# Reshaping an antibody interface on a putative acetyltransferase

A tryptophan, with its broad aromatic ring, sits on a strand within the site studied here, among charged residues and hydrophobic loop residues. The target is a putative acetyltransferase from the Rhizobium/Agrobacterium group, and the binder is an antibody Fv. All structures and outcomes below were predicted by computation, and none was measured.

Target sequence: MHHYFRPITPDDSADLEKLWRTSWTLTYGPSLGPEALSKMLKDLDDNGVASMLPGTGERGYCMVRENEINGTAVIIERGDTAYLWGMYVHPQQQRKGLGSLLLNGVANTITDAQKVEIRVLGSSPQALAFYQTHGFVESGREAIDLLGKLTAEAIVMSAYVENLRPRFA

Starting Fv: VH: QVQLQESGPGLVKPSETLSLTCAVSGYSILSAKLLGWIRQPPGKGLEWIGSIIFMGFLSYNPSLKSRVTISVDTSKNQFSLKLSSVTAADTAVYYCAGDFGGINYFVNWGQGTLVTVSS VL: QSVLTQPPSVSAAPGQKVTISCSGSSSNIGGNDVSWYQQLPGTAPKLLIYDNNKRLSGIPDRFSGSKSGTSATLGITGLQTGDEADYYCGTPEGFHEEVFGGGTKLEIK

Structure prediction before any mutation:
């Protein structure tokens, strides 16, 4: 009935691949075009998902209901900042509070960092609004080079960890 | 077997742009966990220049960030380094390196290429 | 000026042991895991140790690593003449930024 929050395990690879394929198709397909998207998906088929799983020092989390993974995020804490990336929510679960629950769950796992930092594509107004609603503010802008074909801008945003944790009562 | 090989001009004039390419064989750069450039001036230590993380996000050494561009060419399975406004202090052996096994460290290294900045 | 401090050189005889230190701060070694690289003369660096104390596959168990607070140590026992090299510590700092020590030359005498 409800989603629950847990760490990613290696056994989650197939379910995570399914979520990533859906999210990439909807998120990057319009920007990259069908040729570039097809190449990304073929590389996924040929090489698997190992490089997208949390690496050493990174922690991955997911939101699960009835054996389906409908949300995922990856973080790494480095000094004063936790870097959040790879945050995806299944399109059919968007605008149902799943992203907020995932973000709250991730914030509860942070032990040492005081801030969370994320990079959001400037062409994603829904993602920007979501993070702004959770108290993230723009702290910078960076260029990105998607597949050597799309020069885009990422908006760097940050929030205080204490403001992301659930309130009691 | 993953192999990395640097290529580019070995001599660059001061104030010009140093440009290097790393050719990757045996693995797709789209699936690499980490791709990066490290340099070593003759007789000195290693200096990290910058990295490409999954999905094309970039991280640069703050001391070099204003002069560095790292980019990919997926059709050739290559990634590149450009360092603008070079001086003699940029003379070094330049290495490309990466991680294709998911441990998030520089596991695979190219053999390195010496770039000399001289007038 | 390296962010991580290593002694410039150490020396020992064949068969002996040596330790190489690496000192950092709370923003790098203190909050992150340490790696160690060996660079034989005229070659590219080679990863030996990652995650403070894990050996890469194929690295002999006479190489070991440890971390305490903001410092890390590479230990090498049963020294061989082929171990004569430069050794570098490394660790992340910030968003996927990497910092290296200045390097330590190991001389086998």
């Amino acid at each position: 009935m409800h989603h629950y929050f847990r760490p990613i395990t290696p056994d989650d690879s197939a379910d995570l691949e399914k979520l990533w394929r859906t999210s990439w198709t909807l998120t990057y397909g319009p920007s990259l075009g069908p040729e570039a998207l097809s190449k990304m998906l073929k590389d996924l088929d040929d090489n698997g998902v190992a490089s997208m799983l949390p690496g050493t020092g990174e922690r991955g989390y997911c939101m699960v209901r009835e054996n389906e993974i409908n949300g995922t995020a990856v973080i790494i804490e480095r000094g004063d900042t936790a870097y959040l990336w790879g945050m995806y929510v299944h399109p059919q679960q968007q605008r149902k509070g799943l992203g907020s629950l995932l973000l709250n769950g991730v914030a509860n796992t942070i032990t040492d960092a005081q801030k969370v930092e994320i990079r959001v594509l400037g062409s994603s107004p829904q993602a920007l609004a979501f993070y702004q609603t959770h108290g993230f503010v723009e702290s910078g802008r960076e260029a990105i080079d998607l597949l050597g074909k799309l020069t885009a801008e990422a908006i760097v945003m940050s929030a205080y960890v204490e403001n992301l944790r659930p309130r009691f009562a | 077997q993953v192999q990395l090989q640097e290529s580019g001009p070995g001599l660059v004039k001061p104030s010009e742009t140093l440009s290097l390419t790393c050719a990757v064989s045996g693995y797709s750069i789209l699936s690499a966990k980490l791709l990066g450039w490290i340099r070593q001036p003759p007789g000195k230590g290693l200096e990290w220049i910058g990295s490409i993380i999954f999905m094309g996000f970039l991280s640069y050494n703050p001391s070099l960030k204003s002069r560095v561009t790292i980019s990919v060419d997926t059709s050739k399975n290559q990634f590149s380094l450009k360092l603008s406004s070079v001086t003699a202090a940029d003379t070094a052996v330049y290495y490309c390196a990466g991680d294709f096994g998911g441990i998030n460290y520089f596991v695979n290294w190219g053999q390195g290429t010496l770039v000399t900045v001289s007038s | 000026q390296s962010v991580l401090t290593q002694p410039p050189s150490v020396s020992a005889a064949p068969g002996q042991k040596v330790t190489i230190s690496c000192s950092g701060s709370s923003s790098n070694i203190g909050g992150n895991d340490v790696s160690w690289y060996q660079q034989l003369p005229g070659t590219a660096p080679k990863l030996l140790i990652y995650d403070n104390n894990k050996r890469l596959s194929g690295i002999p168990d006479r190489f070991s690593g440890s971390k305490s607070g903001t410092s890390a140590t590479l230990g090498i026992t049963g020294l061989q003449t082929g171990d004569e090299a430069d050794y570098y510590c490394g660790t992340p700092e910030g968003f996927h930024e990497e910092v290296f020590g200045g390097g330590t030359k190991l001389e086998i005498k």

Numbering runs sequentially along each chain, rather than by an antibody convention. Each design was built on and compared with the parent, the best design up to that point.

## Design 1: heavy-chain Phe57Ile and Leu58Phe

With the parent as the baseline, heavy-chain Phe57Ile with Leu58Phe was predicted to lower affinity. In CDR-H2, Phe57 had rested against target Arg119, Ile144 and Ala154, while Leu58 only grazed target Glu142 and Ala143. The variant could not be placed reliably, and neither swap could be blamed separately.

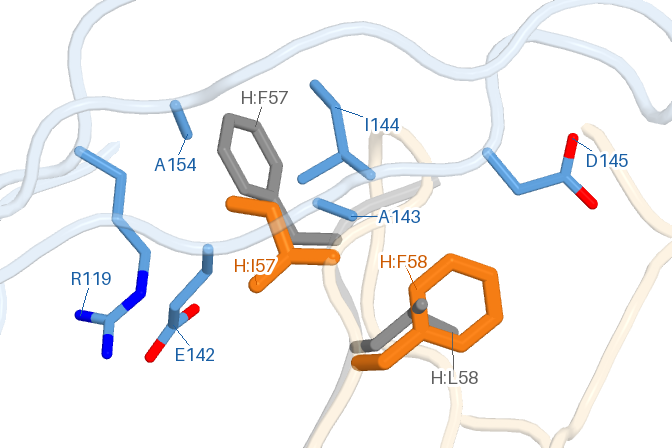
Heavy-chain Phe57Ile and Leu58Phe are shown near target Arg119, Ala143 and Ile144, with old side chains gray, new ones orange and target residues blue. Each close-up shows one of several predicted models, with close polar atoms joined by dashes; the text goes by what most predictions agree on, which may be fewer bonds.

## Design 2: heavy-chain Ser28Arg and Asn104Asp

Heavy-chain Ser28Arg with Asn104Asp gave a weaker predicted binder. Ser28, in CDR-H1, had hydrogen-bonded to target Asp43, and Asn104, in CDR-H3, had brushed target Thr56, Glu58 and Arg78. Opposite charges near Asp43 and Arg78 might look attractive, but no dependable binding geometry emerged, leaving the cause unclear.

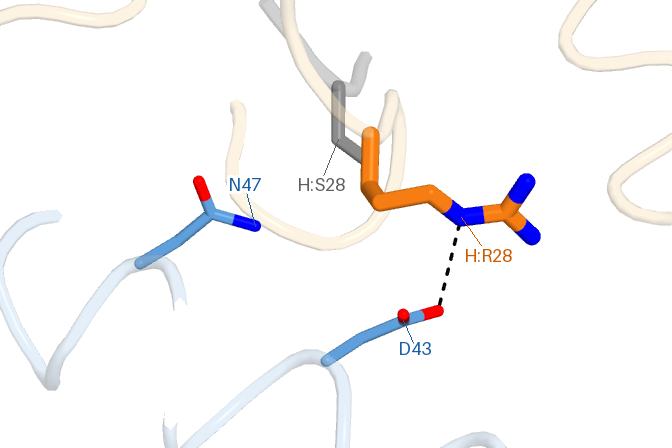
Heavy-chain Ser28Arg is shown with target Asp43 and Asn47.

## Design 3: light-chain His96Tyr

Light-chain His96Tyr improved predicted affinity. The CDR-L3 histidine had scarcely reached target Arg78. Tyrosine packed against that arginine and hydrogen-bonded to target Glu58, so its longer reach and hydroxyl probably outweighed the loss of a hydrogen bond between heavy-chain Ser31 and target Ser51. This design became the parent.

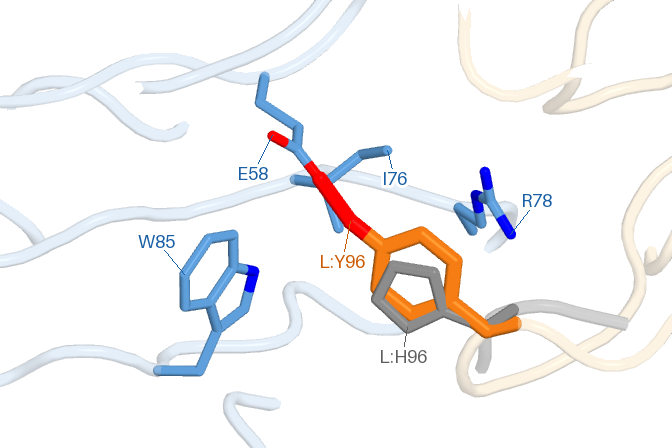
Light-chain His96Tyr is shown with target Glu58, Arg78 and Trp85.

## Design 4: heavy-chain Gly56Ser

With heavy-chain Gly56Ser, the modelled interaction suffered. This CDR-H2 glycine had lain loosely beside target residues Ile144 to Leu147. Serine formed a backbone-to-backbone hydrogen bond with target Asp145, and heavy-chain Ser28 and Met55 gained packing. These gains did not explain the decline, though a small polar side chain may be a poor match for the hydrophobic neighbours. The swap was dropped.

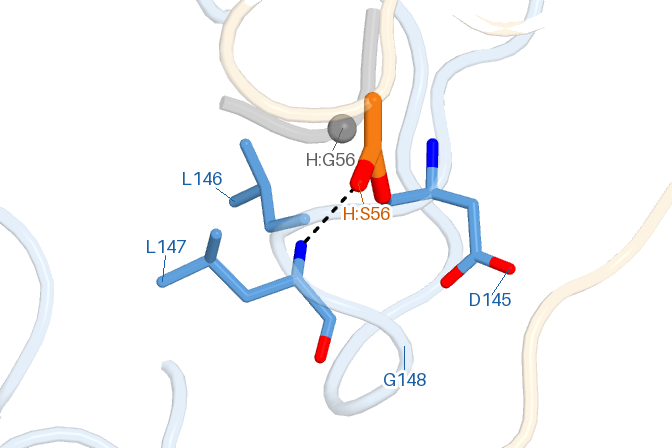
Heavy-chain Gly56Ser is shown with target Asp145, Leu146 and Leu147.

## Design 5: heavy-chain Phe57His

The predicted effect of heavy-chain Phe57His on binding was negative. Phenylalanine had packed against target Arg119, whereas the histidine variant had no trustworthy placement. A smaller, more polar ring may be a poorer partner for the arginine's flat guanidinium group and aliphatic stem.

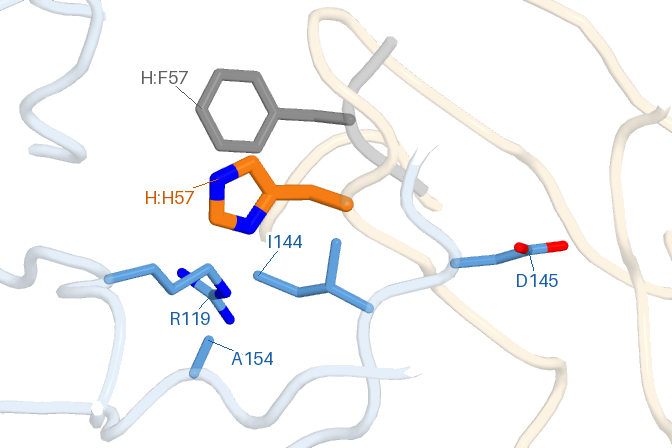
Heavy-chain Phe57His is shown with target Arg119, Ile144 and Ala154.

## Design 6: heavy-chain Gly56Ile

There was reason to expect that heavy-chain Gly56Ile would make binding much stronger. Where glycine had made only glancing contact, isoleucine packed against target Met52 and Leu146 and formed the backbone hydrogen bond to target Asp145. Heavy-chain Met55 gained a backbone bond to target Leu147, and heavy-chain Leu30 one to target Ser51. Since serine had also bonded to Asp145, the hydrophobic side chain was the likelier source of the benefit. This design became the parent.

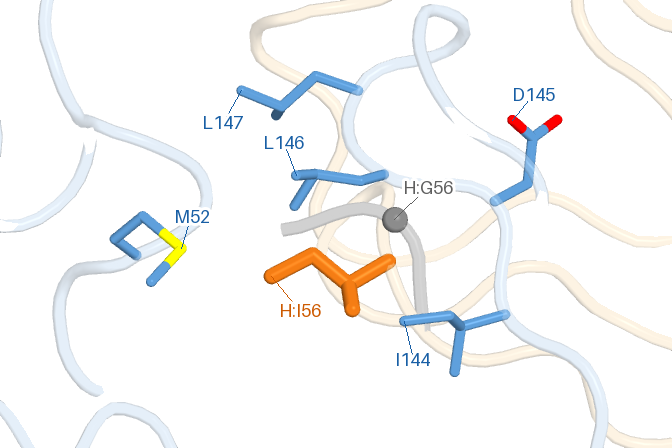
Heavy-chain Gly56Ile is shown with target Met52, Asp145 and Leu146.

## Design 7: heavy-chain Leu58Phe and Ile103Val

Against the new parent, heavy-chain Leu58Phe with Ile103Val sharply lowered predicted affinity. Leu58 had by now settled against target Ala143 and Ile144, while Ile103, in CDR-H3, only skimmed target Thr56. The variant's position was uncertain. A rigid ring might fit poorly where leucine met the target strand, but the pair did not isolate that effect.

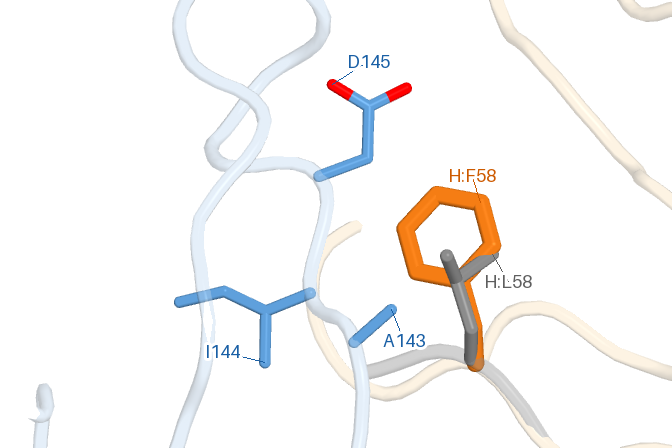
Heavy-chain Leu58Phe is shown with target Ala143, Ile144 and Asp145, with the variant laid onto the earlier design's pose.

## Design 8: heavy-chain Leu58Phe and light-chain Gly31Arg

Heavy-chain Leu58Phe with light-chain Gly31Arg made a far weaker predicted binder. In the parent, Leu58 packed against target Ala143 and Ile144, and Gly31, in CDR-L1, shared a backbone hydrogen bond with target Gly79. Again no reliable complex emerged. Leu58Phe was the common thread with Designs 1 and 7, making it a suspect, though always in company.

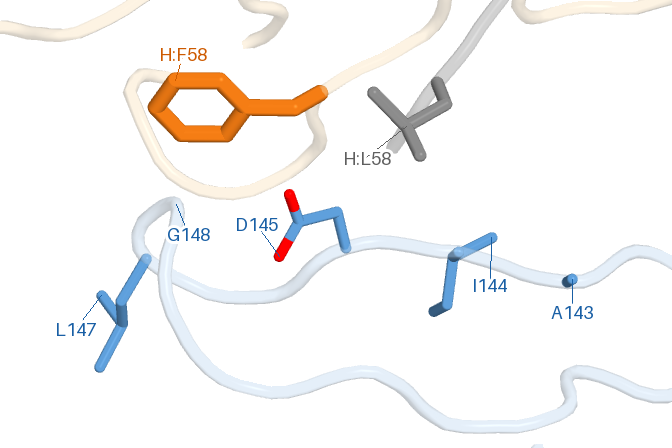
Heavy-chain Leu58Phe is shown with target Ala143, Ile144 and Asp145.

## Design 9: heavy-chain Ile56Glu and Gly102Asn

Heavy-chain Ile56Glu with Gly102Asn weakened predicted affinity. Glutamate kept the contacts with target Asp145 and Leu146 and hydrogen-bonded to target Tyr28, but lost the packing on target Met52. In CDR-H3, Asn102 kept glycine's backbone-to-backbone bond with target Thr56 and added packing on target Gly55. Heavy-chain Leu30 and Phe57 lost contacts, while Ser31 and Met55 gained some. Placing a charge among hydrophobic residues was a plausible cost, although both swaps were dropped without being separated.

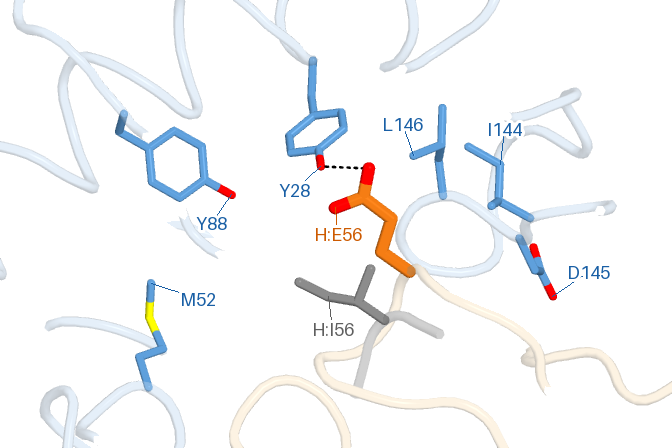
Heavy-chain Ile56Glu is shown with target Tyr28, Met52, Asp145 and Leu146.

## Design 10: light-chain Asn32Asp

With light-chain Asn32Asp, the modelled interaction suffered badly. The CDR-L1 asparagine had packed against target Arg78, and the aspartate variant had no convincing placement. Although aspartate could in principle pair with arginine, nearby target Glu77 or the cost of shedding water from a charge may have opposed it.

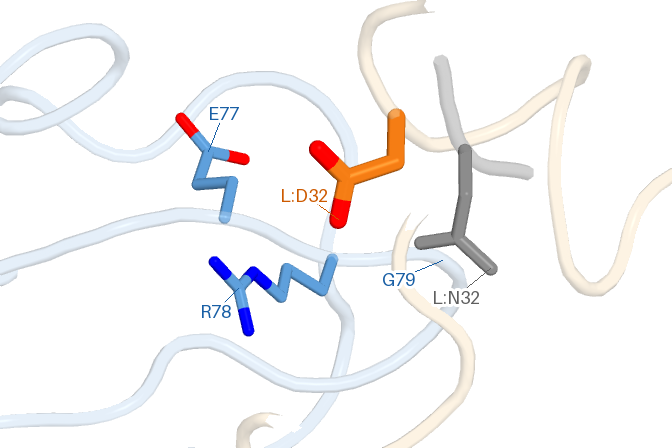
Light-chain Asn32Asp is shown with target Glu77, Arg78 and Gly79.

## Design 11: heavy-chain Ile53Phe and Gly102Asn

The predicted effect of heavy-chain Ile53Phe with Gly102Asn was strongly positive. Ile53, in CDR-H2, had made no lasting target contact, whereas phenylalanine reached target Trp85, bringing two aromatic side chains together. Asn102 gave up glycine's bonds to target Thr56, packed against target Ser51 and hydrogen-bonded to the backbone of target Leu53 and Pro54, a natural role for an amide.

CDR-H1 also rearranged, with heavy-chain Leu30 trading its backbone bond to target Ser51 for one to target Ala50. Neither swap was tested alone, so the credit belonged to the pair, and both passed into the new parent.

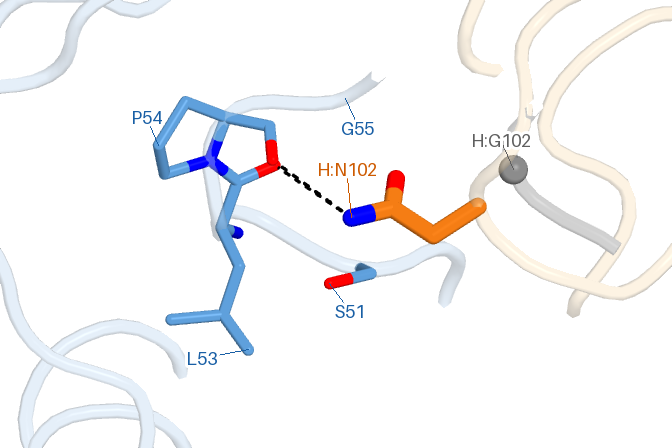
Heavy-chain Gly102Asn is shown with target Ser51, Leu53 and Pro54.

## Design 12: heavy-chain Leu30Ile

There was reason to expect that heavy-chain Leu30Ile would make binding weaker. Leucine had packed against target Asp43 and Leu44 while bonding to the backbone of target Ala50. Isoleucine kept Asp43 and reached target Met40 and Leu147, but lost Leu44 and the backbone bond. Branching closer to the main chain may have disturbed the fit of CDR-H1.

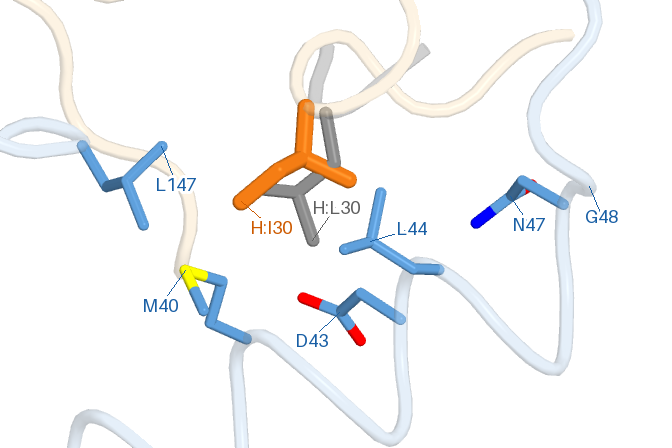
Heavy-chain Leu30Ile is shown with target Met40, Asp43, Leu44 and Leu147.

## Design 13: heavy-chain Phe54Asn and Phe57Tyr

Relative to the parent, heavy-chain Phe54Asn with Phe57Tyr lowered predicted affinity. Phe54, in CDR-H2, had nestled among target Trp20, Ala50, Met52 and Trp85, and asparagine retained only Trp85. Tyr57 preserved phenylalanine's packing on target Trp85 and Arg119. Heavy-chain Lys33 gained a salt bridge to target Glu58, but heavy-chain Leu30 lost its bond to Ala50. Lost hydrophobic packing at position 54 was the likelier cause, though it was not isolated.

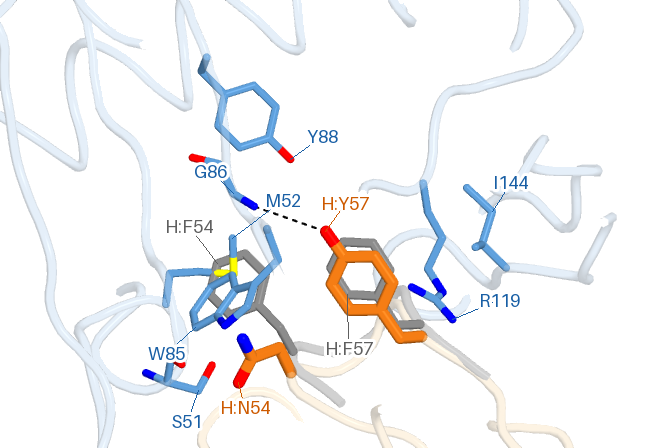
Heavy-chain Phe54Asn and Phe57Tyr are shown with target Met52, Trp85 and Arg119.

## Design 14: light-chain Gly31Arg

Light-chain Gly31Arg gave a binder predicted to be about as effective as the parent. Glycine's backbone bond to target Gly79 gave way to a side-chain bond and packing there, plus a salt bridge with target Asp80. The cost of ordering and desolvating a flexible arginine may have cancelled those gains. The swap was not kept, but its neutrality on this later parent added to the suspicion of heavy-chain Leu58Phe in Design 8.

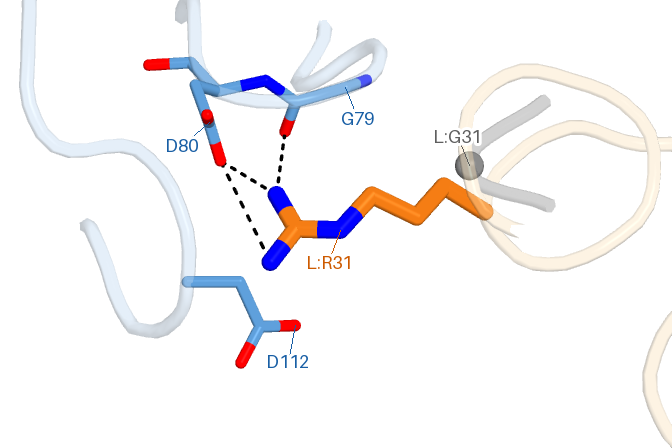
Light-chain Gly31Arg is shown with target Gly79 and Asp80.

## Design 15: heavy-chain Ser31Tyr and light-chain Gly94Lys

Heavy-chain Ser31Tyr with light-chain Gly94Lys left predicted affinity essentially as it was. Ser31 had hydrogen-bonded to the backbone of target Asn47, whereas tyrosine only brushed Asn47, Val49 and Ala50. In CDR-L3, Lys94 kept glycine's backbone bond to target Arg78 and added packing on target Tyr83. A loss and a gain may have balanced, or both may have mattered little. The parent stayed unchanged.

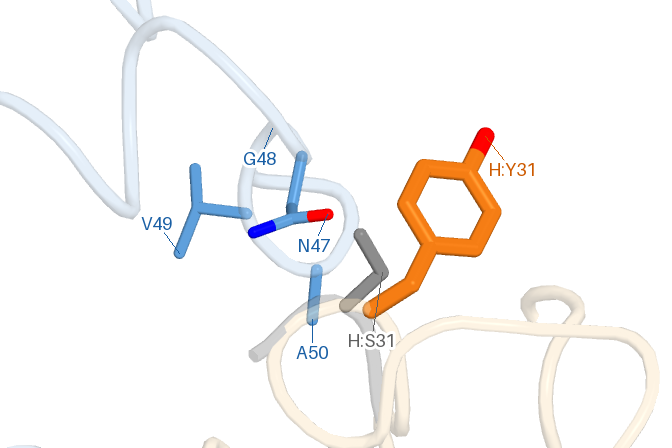
Heavy-chain Ser31Tyr is shown with target Asn47, Val49 and Ala50.

## Design 16: heavy-chain Met55Trp

With heavy-chain Met55Trp, the modelled interaction suffered greatly. The CDR-H2 methionine had both packed against target Leu147 and bonded to its backbone. Tryptophan kept the packing and reached target Met40, but lost the bond. Heavy-chain Leu30 and Ser31 also lost their bonds to target Ala50 and Asn47, despite new contacts elsewhere. The bulky ring probably shifted both CDR-H2 and CDR-H1.

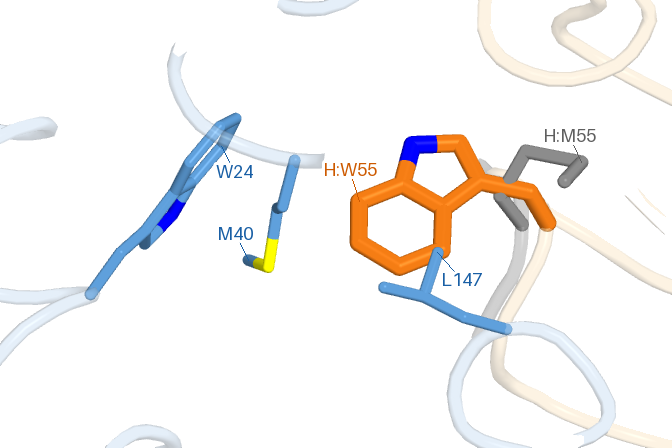
Heavy-chain Met55Trp is shown with target Trp24, Met40 and Leu147.

## What the predictions favor at this site

The best design overall was Design 11, carrying light-chain His96Tyr and heavy-chain Ile53Phe, Gly56Ile and Gly102Asn. It was predicted to bind far more strongly than the starting Fv, with a confidently modelled interface.

Final Fv: VH: QVQLQESGPGLVKPSETLSLTCAVSGYSILSAKLLGWIRQPPGKGLEWIGSIFFMIFLSYNPSLKSRVTISVDTSKNQFSLKLSSVTAADTAVYYCAGDFGNINYFVNWGQGTLVTVSS VL: QSVLTQPPSVSAAPGQKVTISCSGSSSNIGGNDVSWYQQLPGTAPKLLIYDNNKRLSGIPDRFSGSKSGTSATLGITGLQTGDEADYYCGTPEGFYEEVFGGGTKLEIK

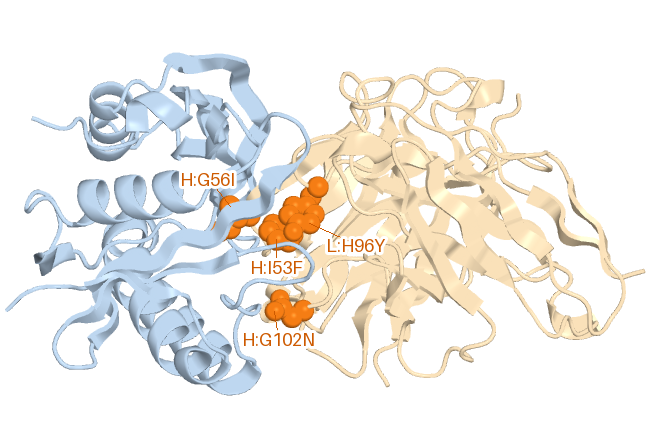
The final complex is shown with the target pale blue, the binder pale orange and side chains that differ from the start as orange spheres.

The predictions favored a hydrophobic CDR-H2. Heavy-chain Phe53, Phe54 and Phe57 gathered around target Trp85, with Phe54 also reaching target Trp20 and Met52, and Phe57 reaching target Arg119. Heavy-chain Met55, Ile56 and Leu58 supplied nonaromatic packing along target Ala143 to Leu147, with backbone bonds from Met55 and Ile56. In the final model, Ile56 packed against target Ile144.

Elsewhere, they favored heavy-chain Leu30 against the helix bearing target Asp43 and Leu44, and neutral polar groups: light-chain Tyr96 bonding to target Glu58, light-chain Asn32 against target Arg78 and, together with Phe53, heavy-chain Asn102 bonding to the backbone of target Leu53 and Pro54.

They disfavored heavy-chain Ile30, Trp55, Ser56 and His57, and light-chain Asp32. Heavy-chain Asn54, Glu56 and Phe58 were also suspect, though tested only in pairs. No design that introduced a charge improved predicted binding, so close-fitting hydrophobic packing and preserved backbone hydrogen bonds were the better guides to this target.